A methionine on one helix of the target, a PTS EIIA type-4 domain-containing protein from Erysipelotrichaceae, lay beneath the light-chain loops of the starting antibody Fv. Beside that helix ran a loop rich in leucine and serine. All structures and outcomes here were predicted computationally, not measured by experiment.

Target sequence: MIGILIIGHGHLPSGFKSALEVIMGNQPHVYTVDFPSTDTATELQKNLDEAYVCMKDYEHVIVFADLLSGSPFNAAIMKAMQEEKYHVFYGCNLGMLLDTAVKVSMEEDIDTILAQVSTIGKEQVGMFTASASEDDPFDD

Starting Fv: VH: EVKLLESGPGLVAPSESLSITCTISGFSDTGDIVSWIRQPPGKGLEWLGVIWFGDLTFFNSLFKSRLSITRDNSKSQVFLEMDSLQTDDTAMYYCAKIEAADVLKYWGQGTSVTVSS VL: EIVMTQSPKFMSTSIGDRVNITCKATQNDGEPVTWYQQKPGQSPQALIFLTKFRITGVPARFTGSGSGTDFTLTINNVKSEDLADYFCLQGDYDSSTFGSGTKLEIK

This is the structural model for those sequences.
């Protein structure tokens, strides 16, 4: 059983879960911890610890942090350094979350999922560019 | 292989402005997170500020009114400017690149700035 | 603003000794610390990150501990190359504060 934990500043994590649920329906394996301006790193750590308890029975947990730095990422790295079942990524977007959630629901192998997360995330970011061809704007 | 090198004026008169250039080489520099730190002679380290991708900047509140940090990605350079220098601004000035978990991993060798009349 | 006070300010020790350097914050915001070593004439180098984890290549005789407002760098079996100034750093994305510093000399 693989769980997904989304963490980040403000209400970005709960916003991501909301978007996932609009597109895919109920996501019982997706957990979120927000870090609003009213919280300090102490409160963040408490909320993360509660999520870790809720996720204790998952064989693996894929953690998506919003940024490479800051309290959410730092707290997740502390946990991953203590327990190998936690796998941390930063620079989250909805495309990589969708792909990961689908693969988790299909019970794909953890190593296969982890090998693809960053590549898919990078592929889901871009600028629409019309092709030089007038007949096919998507033709390179 | 990431390398940082500070370049500054050496000597500055009181009440004048300081401009220091941090040149970054060895890897992709777009979106580097760069901090500025200084060290007065015989004293400890003072964090001055940081520039993030998107040129978002944050400053030590003690220096905020006098500091500016800017970037020119085409030259892989970050700039520190400080106004209204006084003799107690004499220090070694460093730039450093942040790695994961807020670690200042790569430091320049520093550039000495003396504020003297 | 947070002030980080280190103790001791100065320490003279013998090779083989155990040294504790402490860093105390004026308030607990839950942030970890990073420890830096600055050898004479050199730029600082990171030793310990997230309060307790060694940077790759740092000898096992360096350990970090602490939580809340109190953090400790321990050097076991001090060696001559450990002569340096030591600093803690605490902060978040928008601010950071170095500790006051500890000068370690070897007798």
């Amino acid at each position: 059983m693989i769980g997904i934990l989304i963490i980040g500043h403000g209400h970005l994590p709960s916003g991501f879960k909301s978007a996932l649920e609009v597109i895919m329906g109920n996501q019982p394996h997706v957990y979120t911890v927000d870090f609003p301006s009213t919280d300090t790193a102490t409160e963040l750590q408490k909320n993360l610890d509660e999520a870790y308890v809720c996720m204790k029975d998952y064989e693996h947990v894929i953690v998506f942090a919003d940024l490479l730095s800051g309290s959410p990422f730092n707290a997740a790295i502390m946990k991953a350094m203590q327990e190998e079942k936690y796998h941390v990524f930063y620079g989250c977007n909805l495309g990589m979350l969708l792909d990961t959630a689908v693969k988790v629901s299909m019970e794909e192998d953890i190593d296969t999922i982890l090998a693809q997360v960053s590549t898919i995330g990078k592929e889901q970011v871009g600028m629409f560019t019309a092709s030089a061809s007038e007949d096919d704007p998507f033709d390179d | 292989e990431v390398k940082l090198l500070e370049s500054g004026p050496g000597l500055v008169a009181p009440s004048e402005s300081l401009s220091i250039t941090c040149t970054i080489s060895g890897f992709s520099d777009t979106g580097d997170i760069v901090s500025w730190i200084r060290q007065p002679p015989g004293k400890g380290l003072e964090w001055l500020g940081v520039i993030w991708f998107g040129d978002l900047t944050f400053f030590n509140s003690l220096f905020k009114s006098r500091l500016s940090i800017t970037r020119d990605n085409s030259k892989s350079q970050v700039f520190l400017e400080m106004d209204s220098l006084q003799t107690d601004d004499t220090a070694m000035y460093y730039c450093a690149k942040i790695e994961a978990a807020d670690v200042l991993k790569y430091w320049g060798q520093g550039t000495s700035v003396t504020v003297s009349s | 603003e947070i002030v980080m006070t280190q103790s001791p300010k100065f320490m003279s020790t013998s090779i083989g000794d155990r040294v504790n350097i402490t860093c105390k914050a004026t308030q607990n915001d839950g942030e970890p610390v990073t420890w830096y070593q600055q050898k004479p004439g050199q730029s600082p180098q990171a030793l310990i990150f997230l309060t307790k984890f060694r940077i790759t290549g740092v000898p096992a005789r360096f350990t970090g501990s602490g939580s809340g407002t109190d953090f400790t760098l321990t050097i076991n079996n001090v060696k001559s190359e450990d002569l340096a100034d030591y600093f803690c750093l605490q902060g978040d994305y928008d601010s950071s504060t170095f500790g006051s510093g500890t000068k370690l000399e070897i007798k």

HC and LC mark the antibody's heavy and light chains, numbered sequentially along each, and residues without a chain label belong to the target. Initially, LC Pro32, Leu50 and Phe53 gathered around that methionine, Met78, while HC Asp102 hydrogen-bonded to Ser69 and Asn74. Each variant was built on the current lead and compared with it.

## Variant 1: CDR-L2

LC Leu50→Val was strongly disfavored by the calculation. The leucine had rested against Asn74, Ile77 and Met78 on the target helix, and with valine no reliable binding pose emerged. Valine is also hydrophobic but is shorter and branches nearer the backbone, so it probably could not fill the same space.

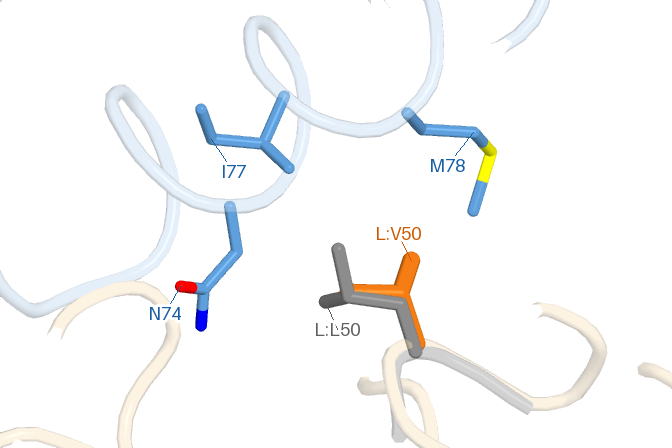
LC Leu50→Val near Asn74, Ile77 and Met78, with the old side chain gray, the new one orange and target residues blue. In every panel, a dashed line is a polar contact in that particular model; a bond that most other predictions lack is treated as absent in the text.

## Variant 2: CDR-L1 and CDR-L2

With LC Gly30→Ile, Glu31→Leu and Lys52→Gln, predicted affinity rose. LC Leu31 kept the contact with Ala41 but gave up the glutamate's hydrogen bond to Ser71. LC Ile30 lost the backbone bond to Thr42, and LC position 52 still only grazed Gln82.

Elsewhere, HC Trp52 gained a hydrogen bond to Ser69, and HC Ala101 a backbone bond to Leu68. Removing a charge from the interface may have helped, though no mutation was isolated. All three were carried forward.

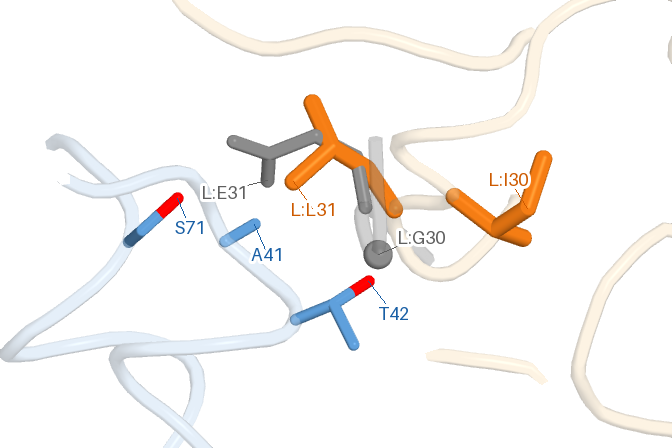
LC Glu31→Leu and Gly30→Ile beside Ala41, Thr42 and Ser71.

## Variant 3: three loops

The combination of HC Ala101→Lys, LC Asp29→Ser and LC Phe53→Tyr ranked far lower. In the lead, these positions had engaged the Leu68 backbone, the Thr40–Thr42 stretch, and Met78 and Met81, respectively. The variant could not be placed with confidence, so there were no new contacts to show which mutation was responsible.

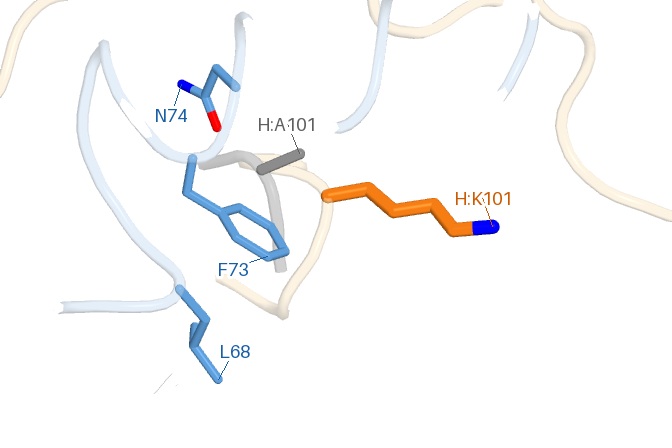
HC Ala101→Lys, overlaid on the earlier design's pose, near Leu68, Phe73 and Asn74.

## Variant 4: CDR-H3 and CDR-L1

HC Ala101→Gly with LC Pro32→Gln was expected to be a stronger binder. Neither new residue made much contact, and the backbone bond from HC position 101 to Leu68 disappeared. However, LC Leu31 now settled against Ser71, Asn74 and Ala75. Adding a glycine and removing a proline both free the backbone, which may have allowed that fit. This variant became the current lead.

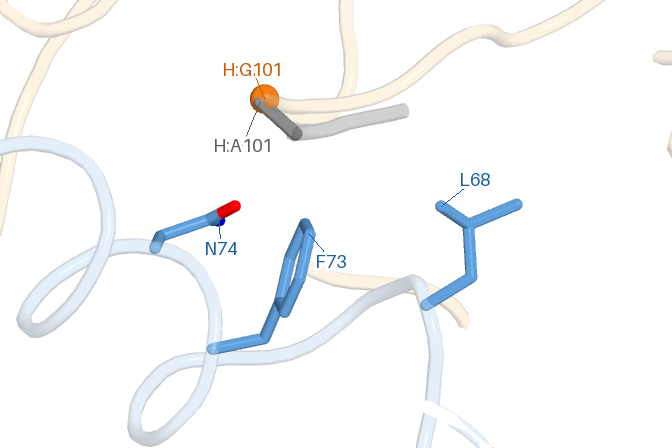
HC Ala101→Gly beside Leu68, Phe73 and Asn74.

## Variant 5: CDR-H3 and CDR-L2

Predicted affinity fell with HC Gly101→Val and LC Phe53→Tyr. The valine reached Ile77, but HC Ala100 left Phe73, and HC Asp102 traded its hydrogen bonds to Ser69 and Asn74 for a backbone bond to Ser69. LC Tyr53 held Met81 but lost Met78. Either a disturbed heavy-chain loop or the poorer methionine contact could have been the cause.

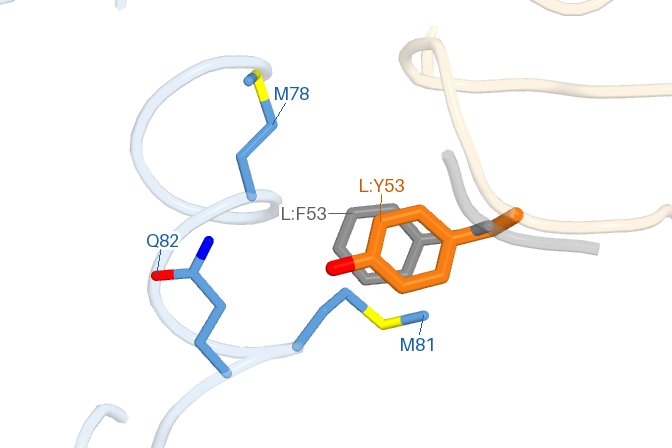
LC Phe53→Tyr next to Met78, Met81 and Gln82.

## Variant 6: CDR-H3 and CDR-L1

HC Asp102→Tyr plus LC Ile30→Pro was expected to hurt badly. The tyrosine lay against Ser69 and made a backbone bond to it, but did not replace the aspartate's bond to Asn74. LC Pro30 met Thr42, while its neighbor LC Leu31 withdrew from Ser71 and Asn74. New backbone bonds from CDR-H3 to Ser69 apparently could not offset these losses.

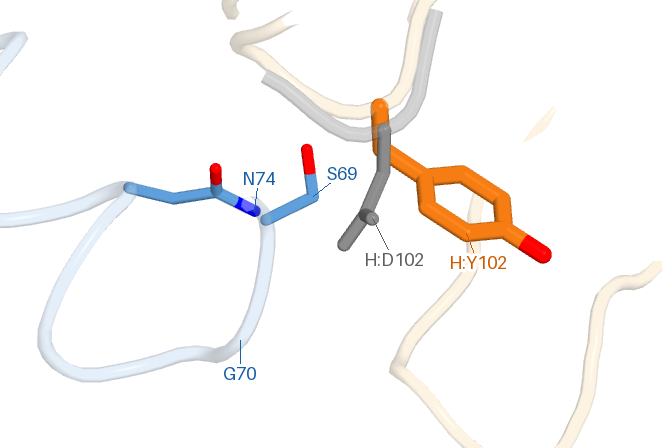
HC Asp102→Tyr among Ser69, Gly70 and Asn74.

## Variant 7: CDR-L2

LC Ile55→Leu left the ranking essentially unchanged. Neither residue made lasting contact with the target, which probably explained why this exchange of similar side chains was neutral. LC Leu31 lost its contact with Met78 at no evident cost, and the lead was retained.

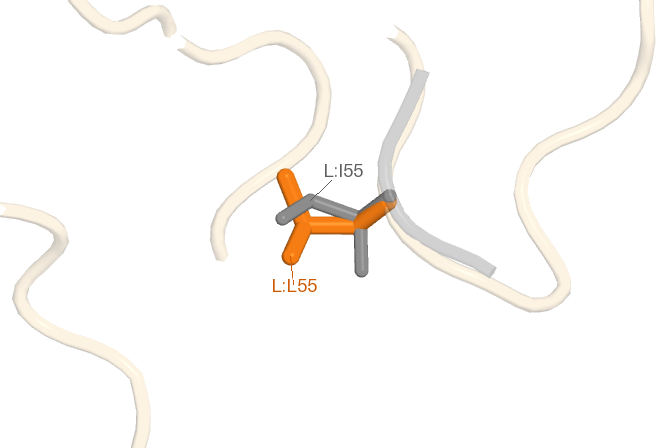
LC Ile55→Leu, with no target residue close enough to draw.

## Variant 8: CDR-H3, CDR-L2 and framework

The calculation disfavored HC Asp102→Asn combined with LC Phe49→Ser and Phe53→Tyr. Asparagine made only a backbone bond to Ser69, without the link to Asn74. LC Phe49, a framework residue, had covered Met81, which serine did not reach, and LC Tyr53 again lacked the Met78 contact. Both polar and hydrophobic interactions thinned, so the cause remained ambiguous.

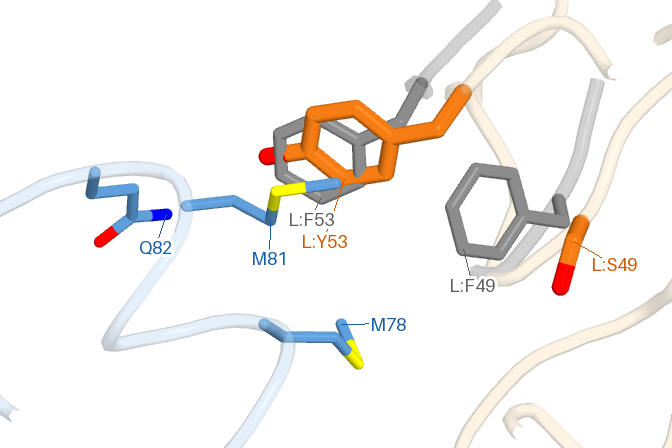
LC Phe53→Tyr and Phe49→Ser near Met78, Met81 and Gln82.

## Variant 9: CDR-H3 and framework

HC Gly101→Glu with LC Phe49→Gly was predicted to be a much weaker binder. Glycine removed the aromatic contact with Met81, which the new glutamate only skimmed. HC Ala100 also lost Phe73, and HC Asp102 lost its hydrogen bond to Ser69. Taking away a ring while bringing a charge near the methionine plausibly suited this greasy surface poorly.

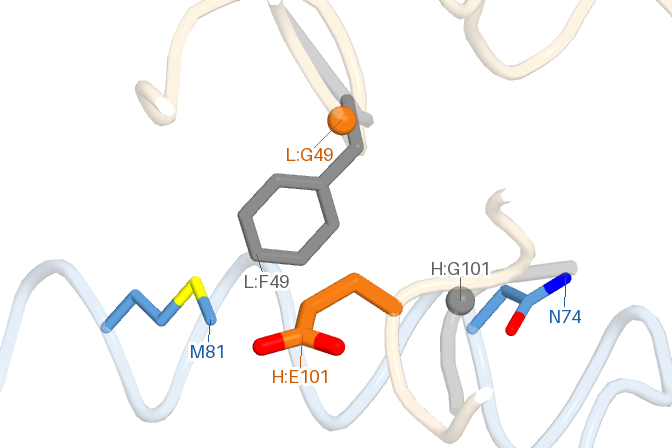
HC Gly101→Glu and LC Phe49→Gly near Asn74 and Met81.

## Variant 10: CDR-H3

HC Ala100→Ile was favored by the calculation. Like alanine, isoleucine sat against Phe73, and HC Ile33 gained a contact with Leu68. The larger hydrocarbon side chain probably buried more of the nonpolar patch formed by those two target residues. Because this mutation came alone, the gain could be assigned to it, and it joined the lead.

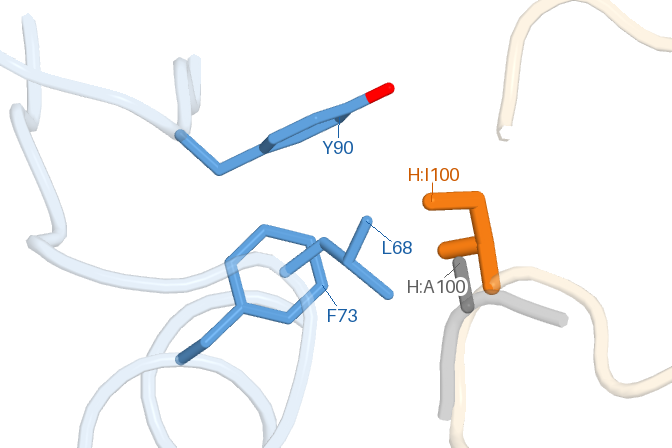
HC Ala100→Ile beside Leu68, Phe73 and Tyr90.

## Variant 11: CDR-L3

LC Tyr93→Ile together with LC Ser96→Ala ranked higher. Isoleucine preserved the tyrosine's packing against Ser69 and Gly70 but dropped the His9 contact and a backbone bond to Ser69. LC position 96 had no persistent target contact in either form. The contacts did not explain the gain. Both mutations were carried forward.

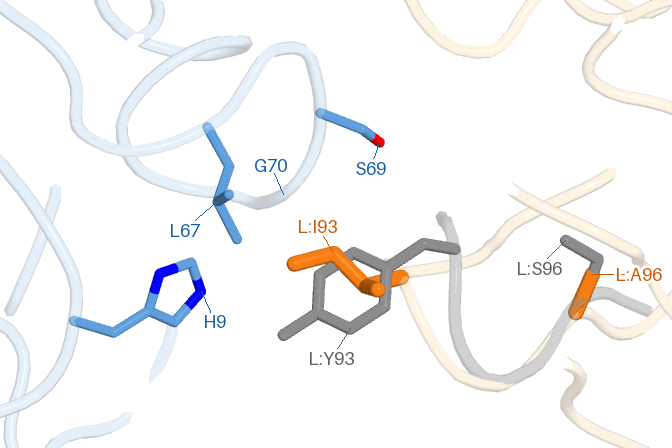
LC Tyr93→Ile and Ser96→Ala, shown with His9, Leu67, Ser69 and Gly70.

## Variant 12: CDR-L1

LC Asp29→Trp and Leu31→Val brought a steep fall in predicted affinity. The aspartate had both hydrogen-bonded to and packed against Thr42, whereas the bulky tryptophan merely brushed Ala41 and Thr42. Valine retained Ser71, Asn74 and Ala75 but fell short of Met78, which LC Leu31 touched in the current lead. LC Phe53 lost Met78 too, so the damage may have come from losses on both helices.

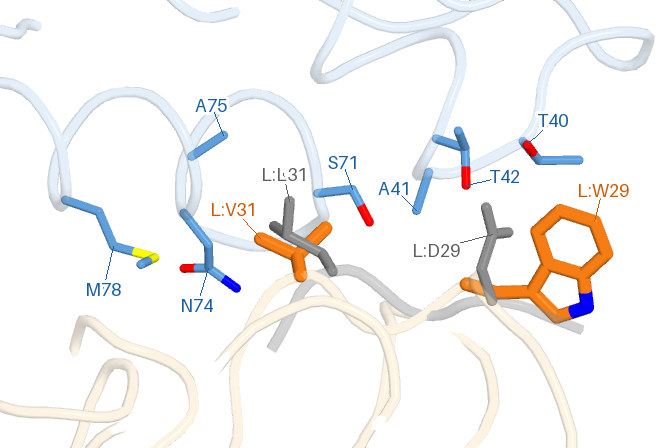
LC Leu31→Val and Asp29→Trp near Ala41, Thr42, Ser71, Asn74, Ala75 and Met78.

## Variant 13: CDR-L1 and CDR-L2

LC Leu31→Asn with LC Leu50→Arg was heavily disfavored. Between them, the two leucines had covered the helix face from Ser71 to Met78, and the variant yielded no dependable pose. Polar and charged groups are costly to bury without partners, which likely made them poor substitutes, although their separate effects were unknown.

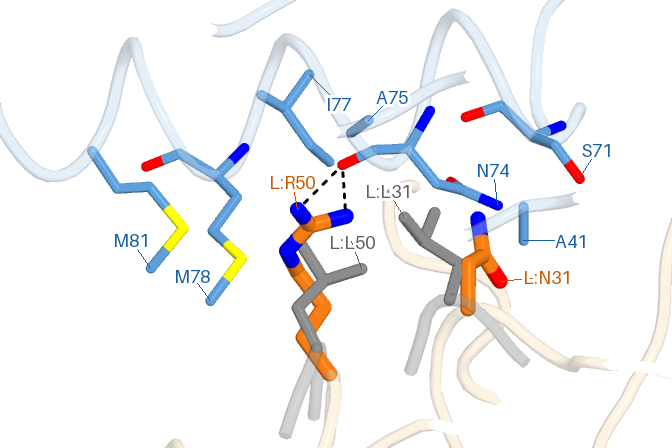
LC Leu31→Asn and Leu50→Arg with Ser71, Asn74, Ala75, Ile77 and Met78.

## Variant 14: three loops

HC Asp102→Gly, LC Leu31→Ser and LC Phe53→Ile together ranked far below the lead. Glycine offered only a backbone bond to Ser69, serine made just glancing contact with Ala41 and Ser71, and isoleucine reached Met81 but not Met78. Each side chain shrank and lost its hold on Asn74, Met78 or both. New hydrogen bonds from LC Asp92 to Ser71 evidently did not compensate.

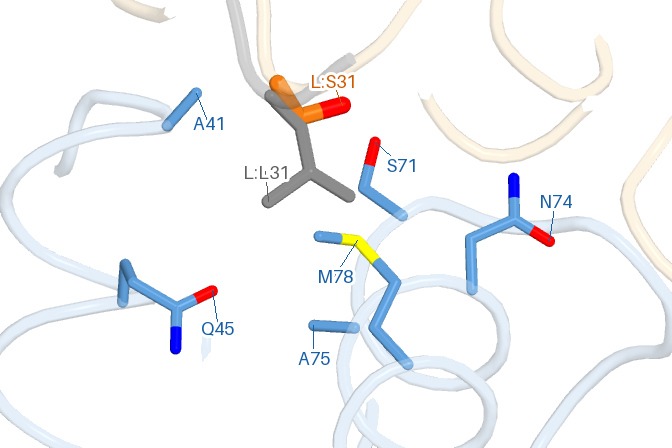
LC Leu31→Ser near Ala41, Ser71, Asn74, Ala75 and Met78.

## Variant 15: CDR-L1 and CDR-L2

With LC Leu31→Ile, Gln32→Arg and Leu50→Phe, predicted affinity dropped sharply. LC Phe50 kept the leucine's partners and added Met81, but LC Ile31 left the Ser71–Met78 helix for Ala41, and LC Arg32 only grazed that helix. LC Phe53 also lost Met78, and HC Ile100 lost Leu68. The altered shapes may have displaced neighboring residues, outweighing the extra hydrophobic contact.

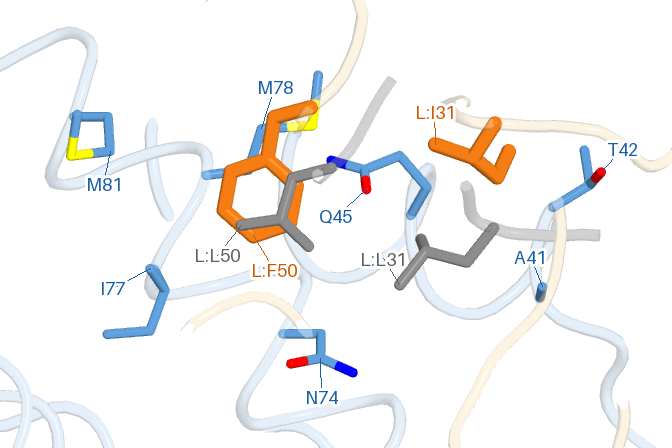
LC Leu31→Ile and Leu50→Phe with Ala41, Asn74, Ile77, Met78 and Met81.

## Variant 16: CDR-L1

On its own, LC Asp29→Ser was expected to be a far weaker binder. Serine still hydrogen-bonded to Thr42 but no longer packed against it, a small difference that hardly explained so large a drop. Aspartate's charge or particular shape may have mattered, since negative side chains often sit well at the start of a helix, where Thr42 lay. This mutation might also have contributed to the outcome of variant 3.

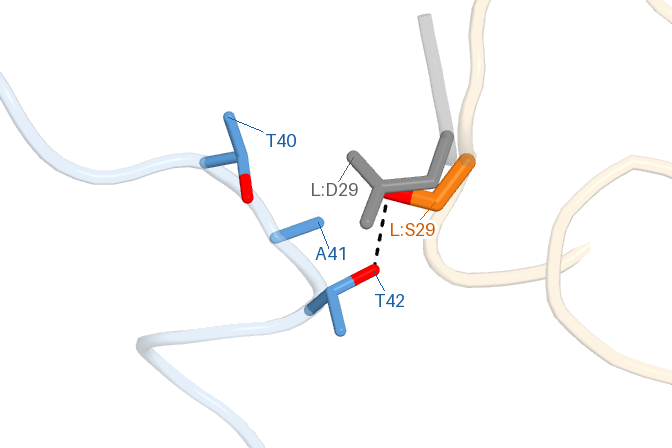
LC Asp29→Ser beside Thr40, Ala41 and Thr42.

## Variant 17: CDR-L2

LC Phe53→Tyr alone ranked lower. As in variants 5 and 8, tyrosine kept Met81 and lost Met78, perhaps because accommodating its polar hydroxyl shifted the ring. The penalty here suggested that this mutation accounted for at least part of those earlier declines, so the mutations accompanying it could not be firmly blamed.

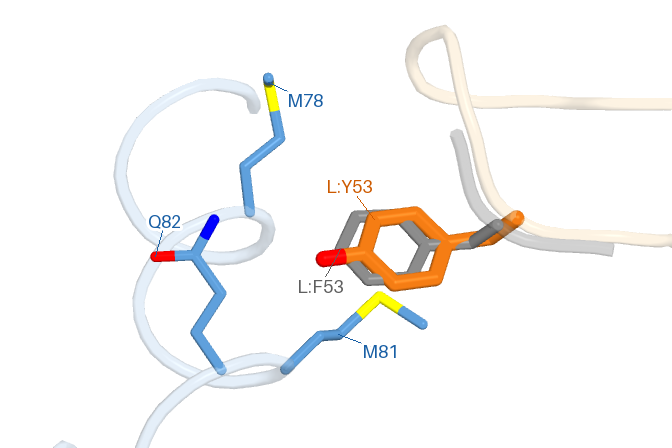
LC Phe53→Tyr against Met78, Met81 and Gln82.

## What the predictions favored

The best design was variant 11, which ranked far above the start and had a confidently predicted interface. It carried HC Ala100→Ile and Ala101→Gly, plus LC Gly30→Ile, Glu31→Leu, Pro32→Gln, Lys52→Gln, Tyr93→Ile and Ser96→Ala.

Final Fv: VH: EVKLLESGPGLVAPSESLSITCTISGFSDTGDIVSWIRQPPGKGLEWLGVIWFGDLTFFNSLFKSRLSITRDNSKSQVFLEMDSLQTDDTAMYYCAKIEIGDVLKYWGQGTSVTVSS VL: EIVMTQSPKFMSTSIGDRVNITCKATQNDILQVTWYQQKPGQSPQALIFLTQFRITGVPARFTGSGSGTDFTLTINNVKSEDLADYFCLQGDIDSATFGSGTKLEIK

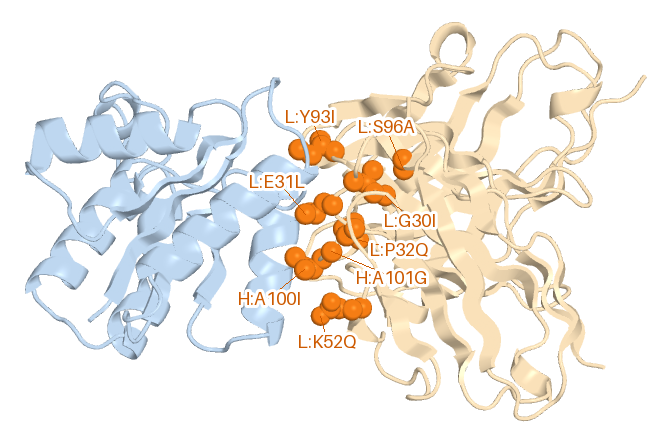
The final complex, with the target pale blue, the binder pale orange and side chains that differ from the start as orange spheres.

The predictions favored closely fitted hydrophobic side chains along the target helix: LC Leu31 over Ser71, Asn74, Ala75 and Met78, LC Leu50 over Asn74, Ile77 and Met78, and LC Phe53 across Met78 and Met81. Leu68 and Phe73 were better served by isoleucine than alanine at HC position 100, while HC Trp52 and LC Ile93 lined the loop at Ser69.

Two aspartates supplied the polar anchors, LC Asp29 at Thr42 and HC Asp102 at Ser69 and Asn74. The evidence for LC Asp29 was firmer, because HC Asp102 was only ever replaced alongside other mutations.

Single mutations argued against valine at LC 50, serine at LC 29 and tyrosine at LC 53. Combined mutations suggested, less certainly, avoiding polar or β-branched residues at LC 31, larger side chains at HC 101, and loss of the ring at LC 49.